Engineer: The target is a putative S-adenosyl-L-methionine hydrolase from Molineuxvirinae.

Target sequence: MFNTNAKFIVIASTFRFGASQAANIENHVEAHDTLTAHGFTHKDVLGFYKEDGAEVGNAELSLAIPCTTAAQIKSMARLFCGGYNQDCIAVWNRDSNTLWLADKEGHVFHTCGAMHMSKTLPDTQAWTYTGGFYFYAE

Starting nanobody, numbered sequentially: QVQLQESGGGLVQAGGSLRLSCAASGSISSIDGMGWYRQAPGKQREFVAISIDEDNFYAGSVKGRFTISRDNAKNTVYLQMNSLEPEDTAVYYCNVNPDKEKYWGQGTQVTVSA

Co-folded model of the target and the binder:
Amino acid sequence: MFNTNAKFIVIASTFRFGASQAANIENHVEAHDTLTAHGFTHKDVLGFYKEDGAEVGNAELSLAIPCTTAAQIKSMARLFCGGYNQDCIAVWNRDSNTLWLADKEGHVFHTCGAMHMSKTLPDTQAWTYTGGFYFYAE
Amino acid sequence: QVQLQESGGGLVQAGGSLRLSCAASGSISSIDGMGWYRQAPGKQREFVAISIDEDNFYAGSVKGRFTISRDNAKNTVYLQMNSLEPEDTAVYYCNVNPDKEKYWGQGTQVTVSA
Repeated sequence: MFNTNAKFIVIASTFRFGASQAANIENHVEAHDTLTAHGFTHKDVLGFYKEDGAEVGNAELSLAIPCTTAAQIKSMARLFCGGYNQDCIAVWNRDSNTLWLADKEGHVFHTCGAMHMSKTLPDTQAWTYTGGFYFYAE
Repeated sequence: QVQLQESGGGLVQAGGSLRLSCAASGSISSIDGMGWYRQAPGKQREFVAISIDEDNFYAGSVKGRFTISRDNAKNTVYLQMNSLEPEDTAVYYCNVNPDKEKYWGQGTQVTVSA
């Protein structure tokens, strides 16, 4: 699914609450260019999150970014949280098969659980869709 | 309230260099990032560079030619622009991102002649 040997996959978005669709797409394209310029491979994915008690969730364009070191993860936290004002980034540790959330300093503050893959829409509060599969943690 | 003062723009021949400065003042409790955007005539404003903590990020079109740095004691960000090309002609805007709010300067014109 991900064509990489990297230990970690960072999953993050540049979409901002209240921004126009055009501005959100522009930020996404900008992040693409920046990641490429800095030697990070990356892939478009669709991210979904439904808040507790909400009737509907939200889907938004996101990026999956292979990372091999903690320093790279910290740089991605700075870029998305500091540069694109996101609350956190998601980090999939592929060795332990665990999904984490990390803050703008790159500190893990939440463990979402083990990552699973499904061809059908999962009944979960969050998932990532790419390559015909849904990825979700529990 | 944040006020931004850009300086250092001007006219330069291709291959030349310029150094932009931007000082932030006012009620600044924290600054996550300080950076530069630019807008050429007839184009949308585009990202150039940003300094966040110990990391610097650059747009692909300027990486290797431009260097961002900052002096946190003075709340000042710099952009050293080398090997300038006519395509770098634009109004350059300073930006600071304290917490969840972005503040912009009034811009400084950079013109690169062939």

Analyst: None of these binders has been made or tested; structures and binding effects alike are predictions.

Engineer: The first round is I52Q, in the binder's CDR2. Could it weaken the interaction?

Analyst: Yes, it likely weakens it greatly. In the parent, our best design so far, I52 rests against the target's helical R78 and G82. Glutamine yields no reliable binding pose, suggesting that this patch prefers a nonpolar side chain.

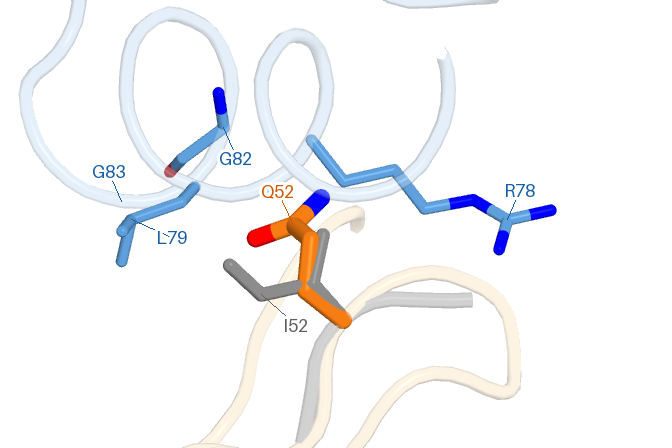
I52Q overlaid on the parent's pose near target R78, L79, G82 and G83, with the old side chain gray, the new one orange and target residues blue. Here and below, any dashes link polar atoms that lie close in one sampled model; a bond that most other predictions lack is treated as absent in the text.

Engineer: Is D32N, in CDR1, a stronger predicted binder than the parent?

Analyst: No, it is predicted to be far weaker. D32 forms a salt bridge with K104 in a target loop, while the variant has no dependable placement. Asparagine is nearly the same size but neutral, so the charge probably matters.

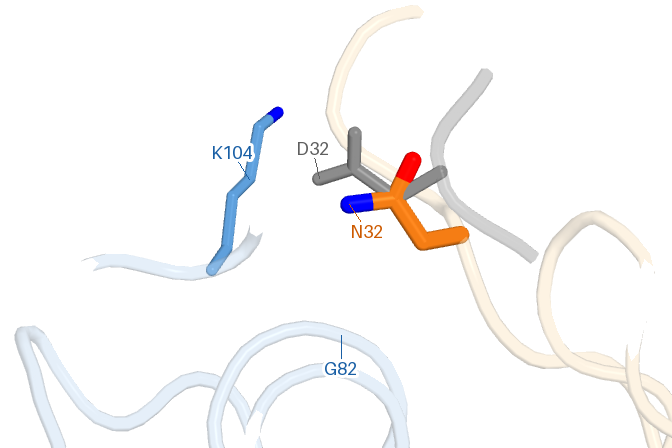
D32N with target G82 and K104.

Engineer: What's D55H, in CDR2, likely to do to binding?

Analyst: Likely diminish it sharply. D55 lies against the target's S75 and R78, hydrogen-bonding to the serine and pairing with the arginine's charge. With histidine, the pose becomes uncertain. A bulkier, mostly neutral ring presumably cannot do both jobs.

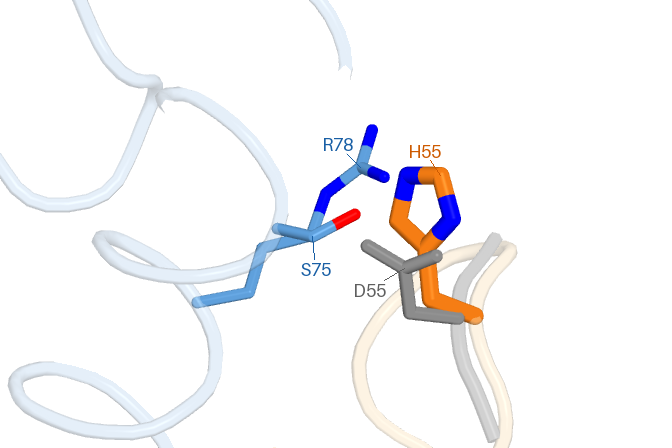
D55H overlaid on the parent's pose beside target S75 and R78.

Engineer: Claim: K100Y, in CDR3, is a better predicted binder than the parent. Agree or disagree?

Analyst: Disagree; it is expected to bind much worse. K100 only grazes the target's R16, yet tyrosine leaves no convincing complex. That faint contact doesn't explain the loss.

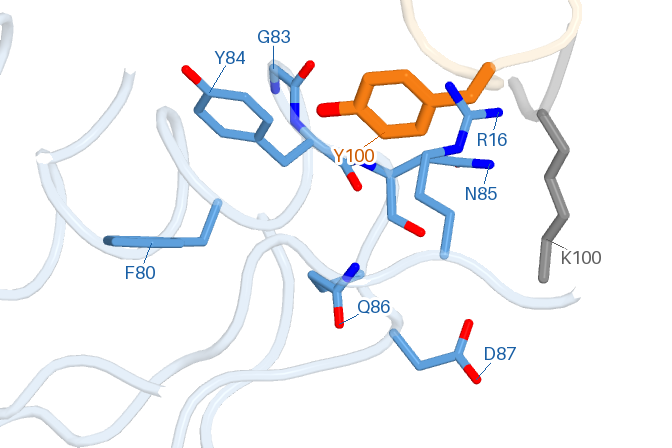
K100Y overlaid on the parent's pose near target R16, F80 and G83 through D87.

Engineer: Could D55Q weaken the interaction?

Analyst: Yes, it likely weakens it severely, and no clear pose emerges. Glutamine can form hydrogen bonds, but it is longer and cannot make the salt bridge to target R78. Polarity alone seems insufficient.

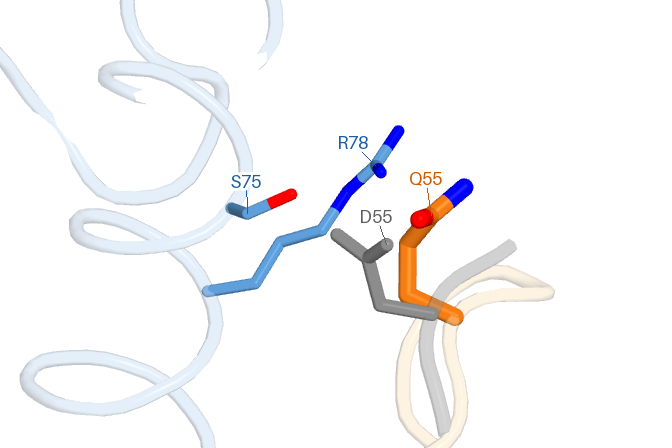
D55Q overlaid on the parent's pose beside target S75 and R78.

Engineer: Is the variant combining I50F and D55Q, both in CDR2, predicted to bind more strongly than the parent?

Analyst: No, far more weakly in the prediction. I50 just brushes the target's G83, D55 holds S75 and R78, and the double mutant cannot be placed reliably. D55Q already does that alone, so we learn only that phenylalanine doesn't rescue it.

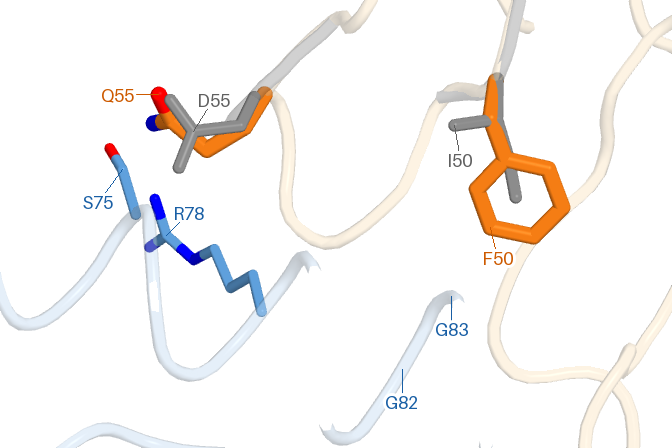
I50F and D55Q overlaid on the parent's pose near target S75, R78, G82 and G83.

Engineer: What's D55E likely to do to binding?

Analyst: Likely reduce it greatly. Glutamate keeps the negative charge, yet the pose is again unreliable. I infer that reach matters too: one extra methylene may carry the carboxylate past the spot where it can engage both target S75 and R78.

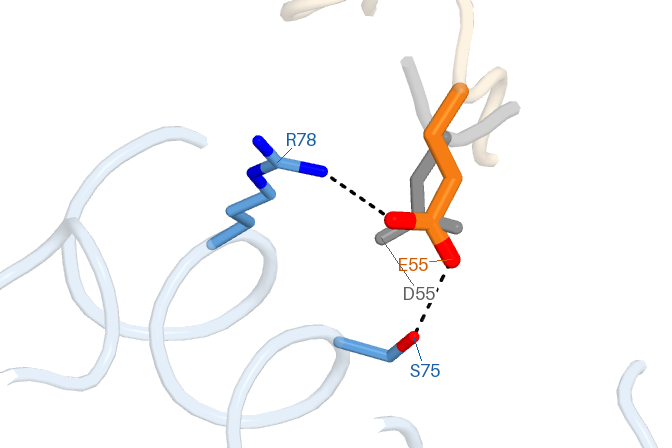
D55E with target S75 and R78.

Engineer: Claim: I50T binds better than the parent in the prediction. Agree or disagree?

Analyst: Disagree; predicted binding is much worse, with no settled pose. The isoleucine's marginal contact with target G83 hardly accounts for that. Its hydrophobic bulk may support the binder's own structure, but that is a guess.

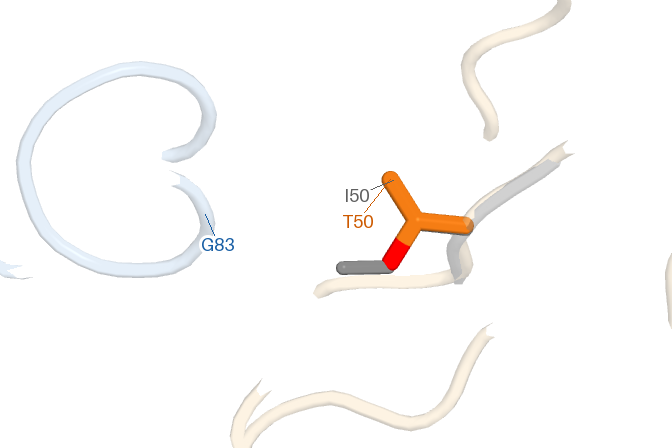
I50T overlaid on the parent's pose beside target G83.

Engineer: Could D53Y, in CDR2, weaken the interaction?

Analyst: Unlikely; it should strengthen it, and this variant becomes the parent. D53 packs against target R78 and forms a salt bridge with it; tyrosine keeps only the packing. The binder's E54 and D55 also pair with R78 in the starting design, so another acid may be surplus.

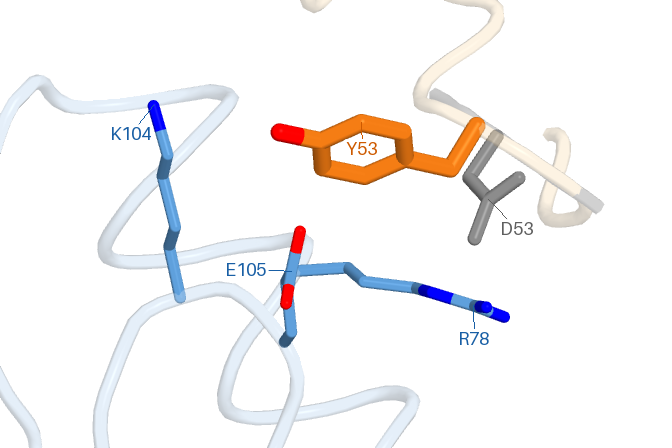
D53Y with target R78, K104 and E105.

Engineer: Is K100F a stronger predicted binder than this new parent?

Analyst: No, it comes out far weaker in the model. In this parent, K100 hydrogen-bonds to the target's N27 and forms a salt bridge with E30, both on a helix. Phenylalanine can do neither, which may be why the variant finds no trustworthy pose.

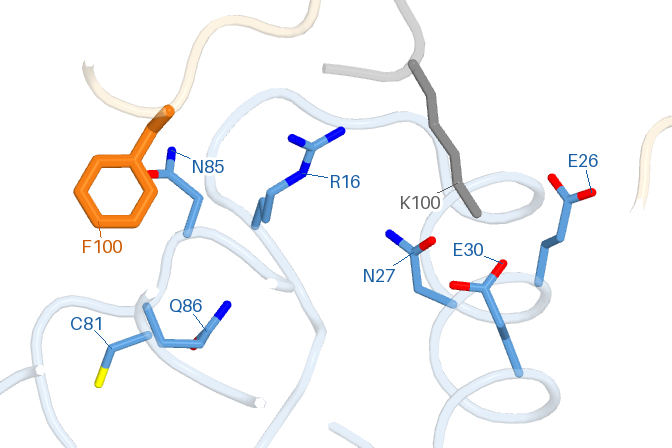
K100F overlaid on the parent's pose near target R16, E26, N27 and E30.

Engineer: What are I28V in CDR1 and Y53G together likely to do to binding?

Analyst: Likely enhance it, so both carry forward. Neither residue at binder position 28 makes steady contact with the target. G53 only skims target R78, where tyrosine packs, and the binder's E54 loses its salt bridge to that arginine. The contacts don't explain the gain, and neither mutation can take sole credit, but the ring appears dispensable.

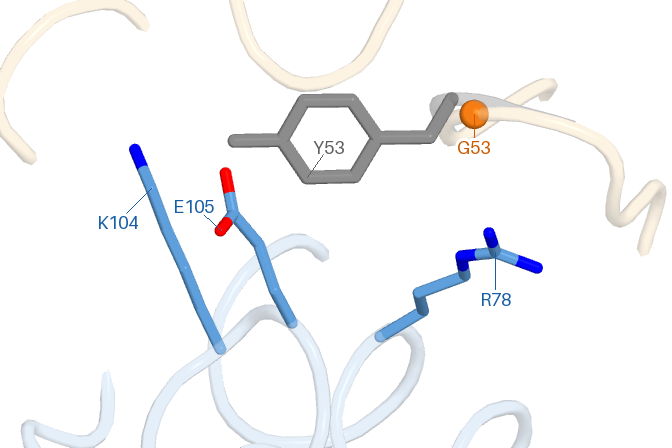
Y53G with target R78, K104 and E105.

Engineer: Claim: D55Y is a better predicted binder than the parent. Agree or disagree?

Analyst: Disagree; it should bind far worse. The nanobody adopts a different pose, with Y55 against the target's L46 and A59 instead of S75 and R78. Like the other replacements here, this suggests that the short carboxylate anchors the original arrangement.

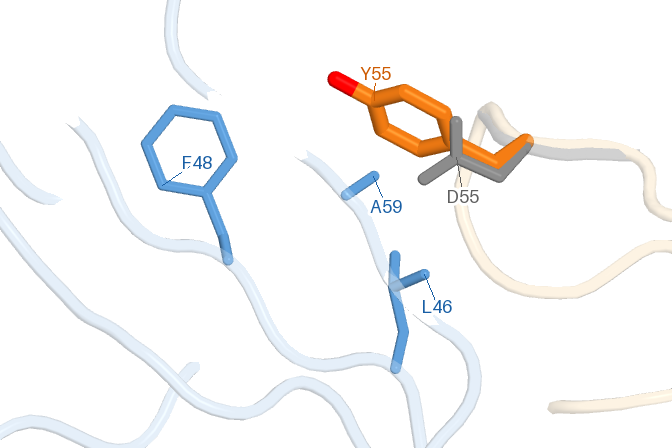
D55Y near target L46, F48 and A59, with the parent overlaid on the variant's pose.

Engineer: Could the binder mutation A59Y, in CDR2, weaken the interaction?

Analyst: Yes, it likely weakens it substantially. The alanine sits just within reach of the target's D33, and with tyrosine the binding mode is unresolved. A large ring may be hard to accommodate, though so slight a contact settles little.

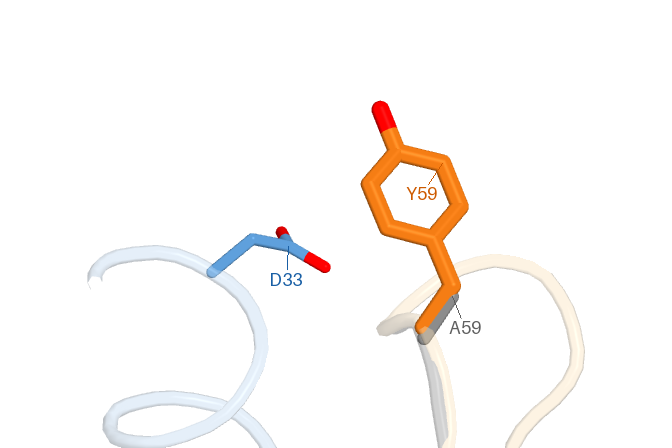
Binder A59Y with target D33.

Engineer: Is N97T, in CDR3, a stronger predicted binder than the parent?

Analyst: Yes, it is predicted to be stronger and becomes the parent. Threonine retains the hydrogen bond to the backbone of target G82 and adds packing against G83. Glycines leave the backbone exposed, which plausibly suits a compact side chain with both a hydroxyl and a methyl.

Elsewhere, binder D32 now nestles against target G82, and framework Y37 packs and hydrogen-bonds with target E30. Binder G60 gives up its backbone hydrogen bond to target D33.

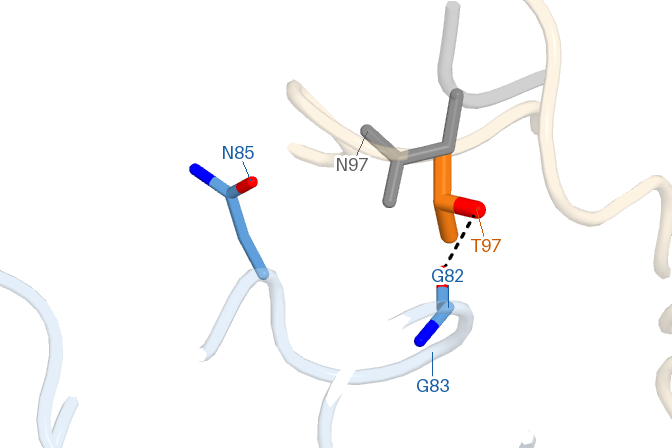
N97T with target G82, G83 and N85.

Engineer: What's A59Y combined with E101D, in CDR3, likely to do to binding?

Analyst: Likely diminish it greatly. Binder position 59 goes from grazing target A37 to pressing on D33, while D101 preserves the salt bridge that E101 makes with target R16. A59Y is the likelier cause, given its result on the previous parent, but E101D is not assessed alone.

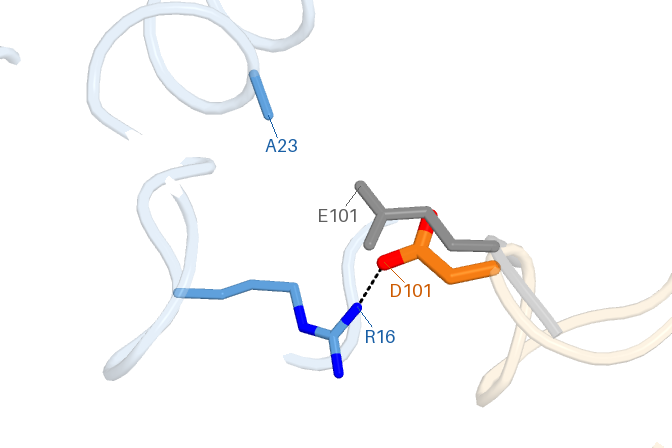
E101D with target R16 and A23.

Engineer: Claim: I52T is a better predicted binder than the parent. Agree or disagree?

Analyst: Disagree; it is expected to bind far worse. Threonine still lies against target R78 and G82, and even adds a hydrogen bond to the R78 backbone. However, binder D32 loses its packing on G82, and T97 its packing on G83. As with glutamine, a polar group seems a poor trade for isoleucine's hydrophobic surface.

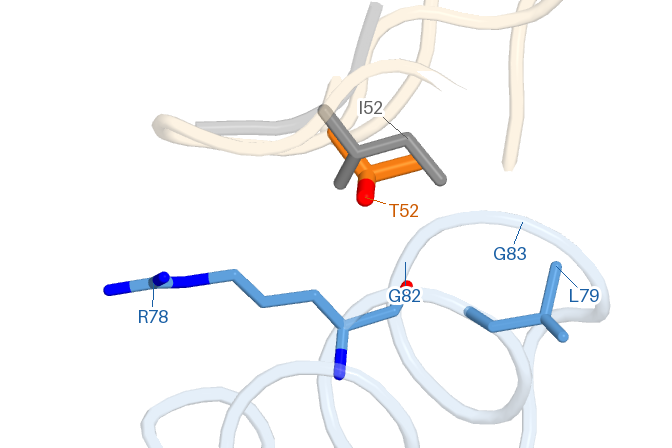
I52T with target R78, L79, G82 and G83.

Engineer: Could K100M weaken the interaction?

Analyst: Yes, it likely weakens it. Methionine makes no lasting target contact, so the bonds to N27 and E30 disappear, as does the salt bridge from binder E101 to target R16. It resembles lysine in shape but lacks the charged tip, as do tyrosine and phenylalanine, so that amine probably matters.

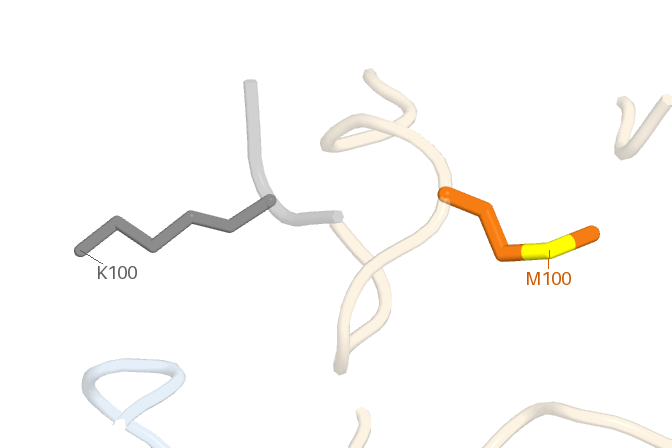
K100M, with the parent overlaid on the variant's pose and no target residue close enough to draw.

Engineer: Which design is best overall?

Analyst: The one carrying I28V, D53G and N97T relative to the start. It is predicted to bind far better than the starting nanobody, with a confidently modelled interface.

Final sequence: QVQLQESGGGLVQAGGSLRLSCAASGSVSSIDGMGWYRQAPGKQREFVAISIGEDNFYAGSVKGRFTISRDNAKNTVYLQMNSLEPEDTAVYYCNVTPDKEKYWGQGTQVTVSA

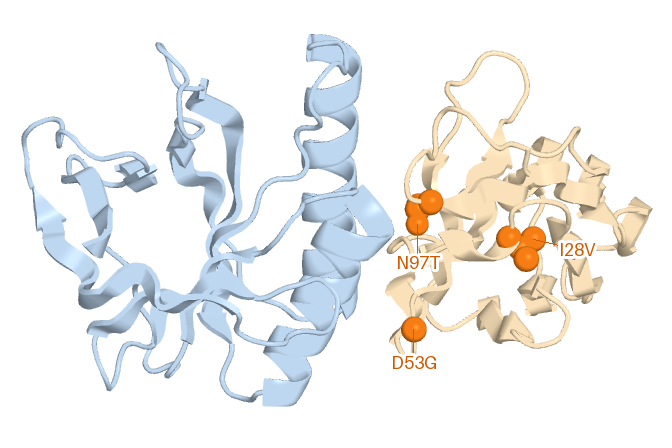
The whole final complex, with the target pale blue, the binder pale orange and side chains that differ from the start as orange spheres.

Engineer: What does this target want from a binder?

Analyst: The predictions favor a close fit along the target's helical stretch from S75 to G83: aspartate at binder position 55 for S75 and R78, hydrophobic isoleucine at 52 for R78 and G82, and threonine at 97 for G82 and G83. They also favor complementary charges, with binder D32 facing K104, K100 facing N27 and E30, and an acid at 101 facing R16.

Binder Y37 and F47 cover target E30, F57 spans T34, H38, S75 and L79, Y58 and K63 meet H38, and P98 rests on N85. These positions are not varied, so their preferences are unknown.

The predictions argue against lengthening or neutralizing binder D55, removing the charge at 32 or 100, making 50 or 52 polar, and putting tyrosine at 59. Position 53 does well without its acid, so an extra salt bridge or hydrogen bond need not improve predicted binding.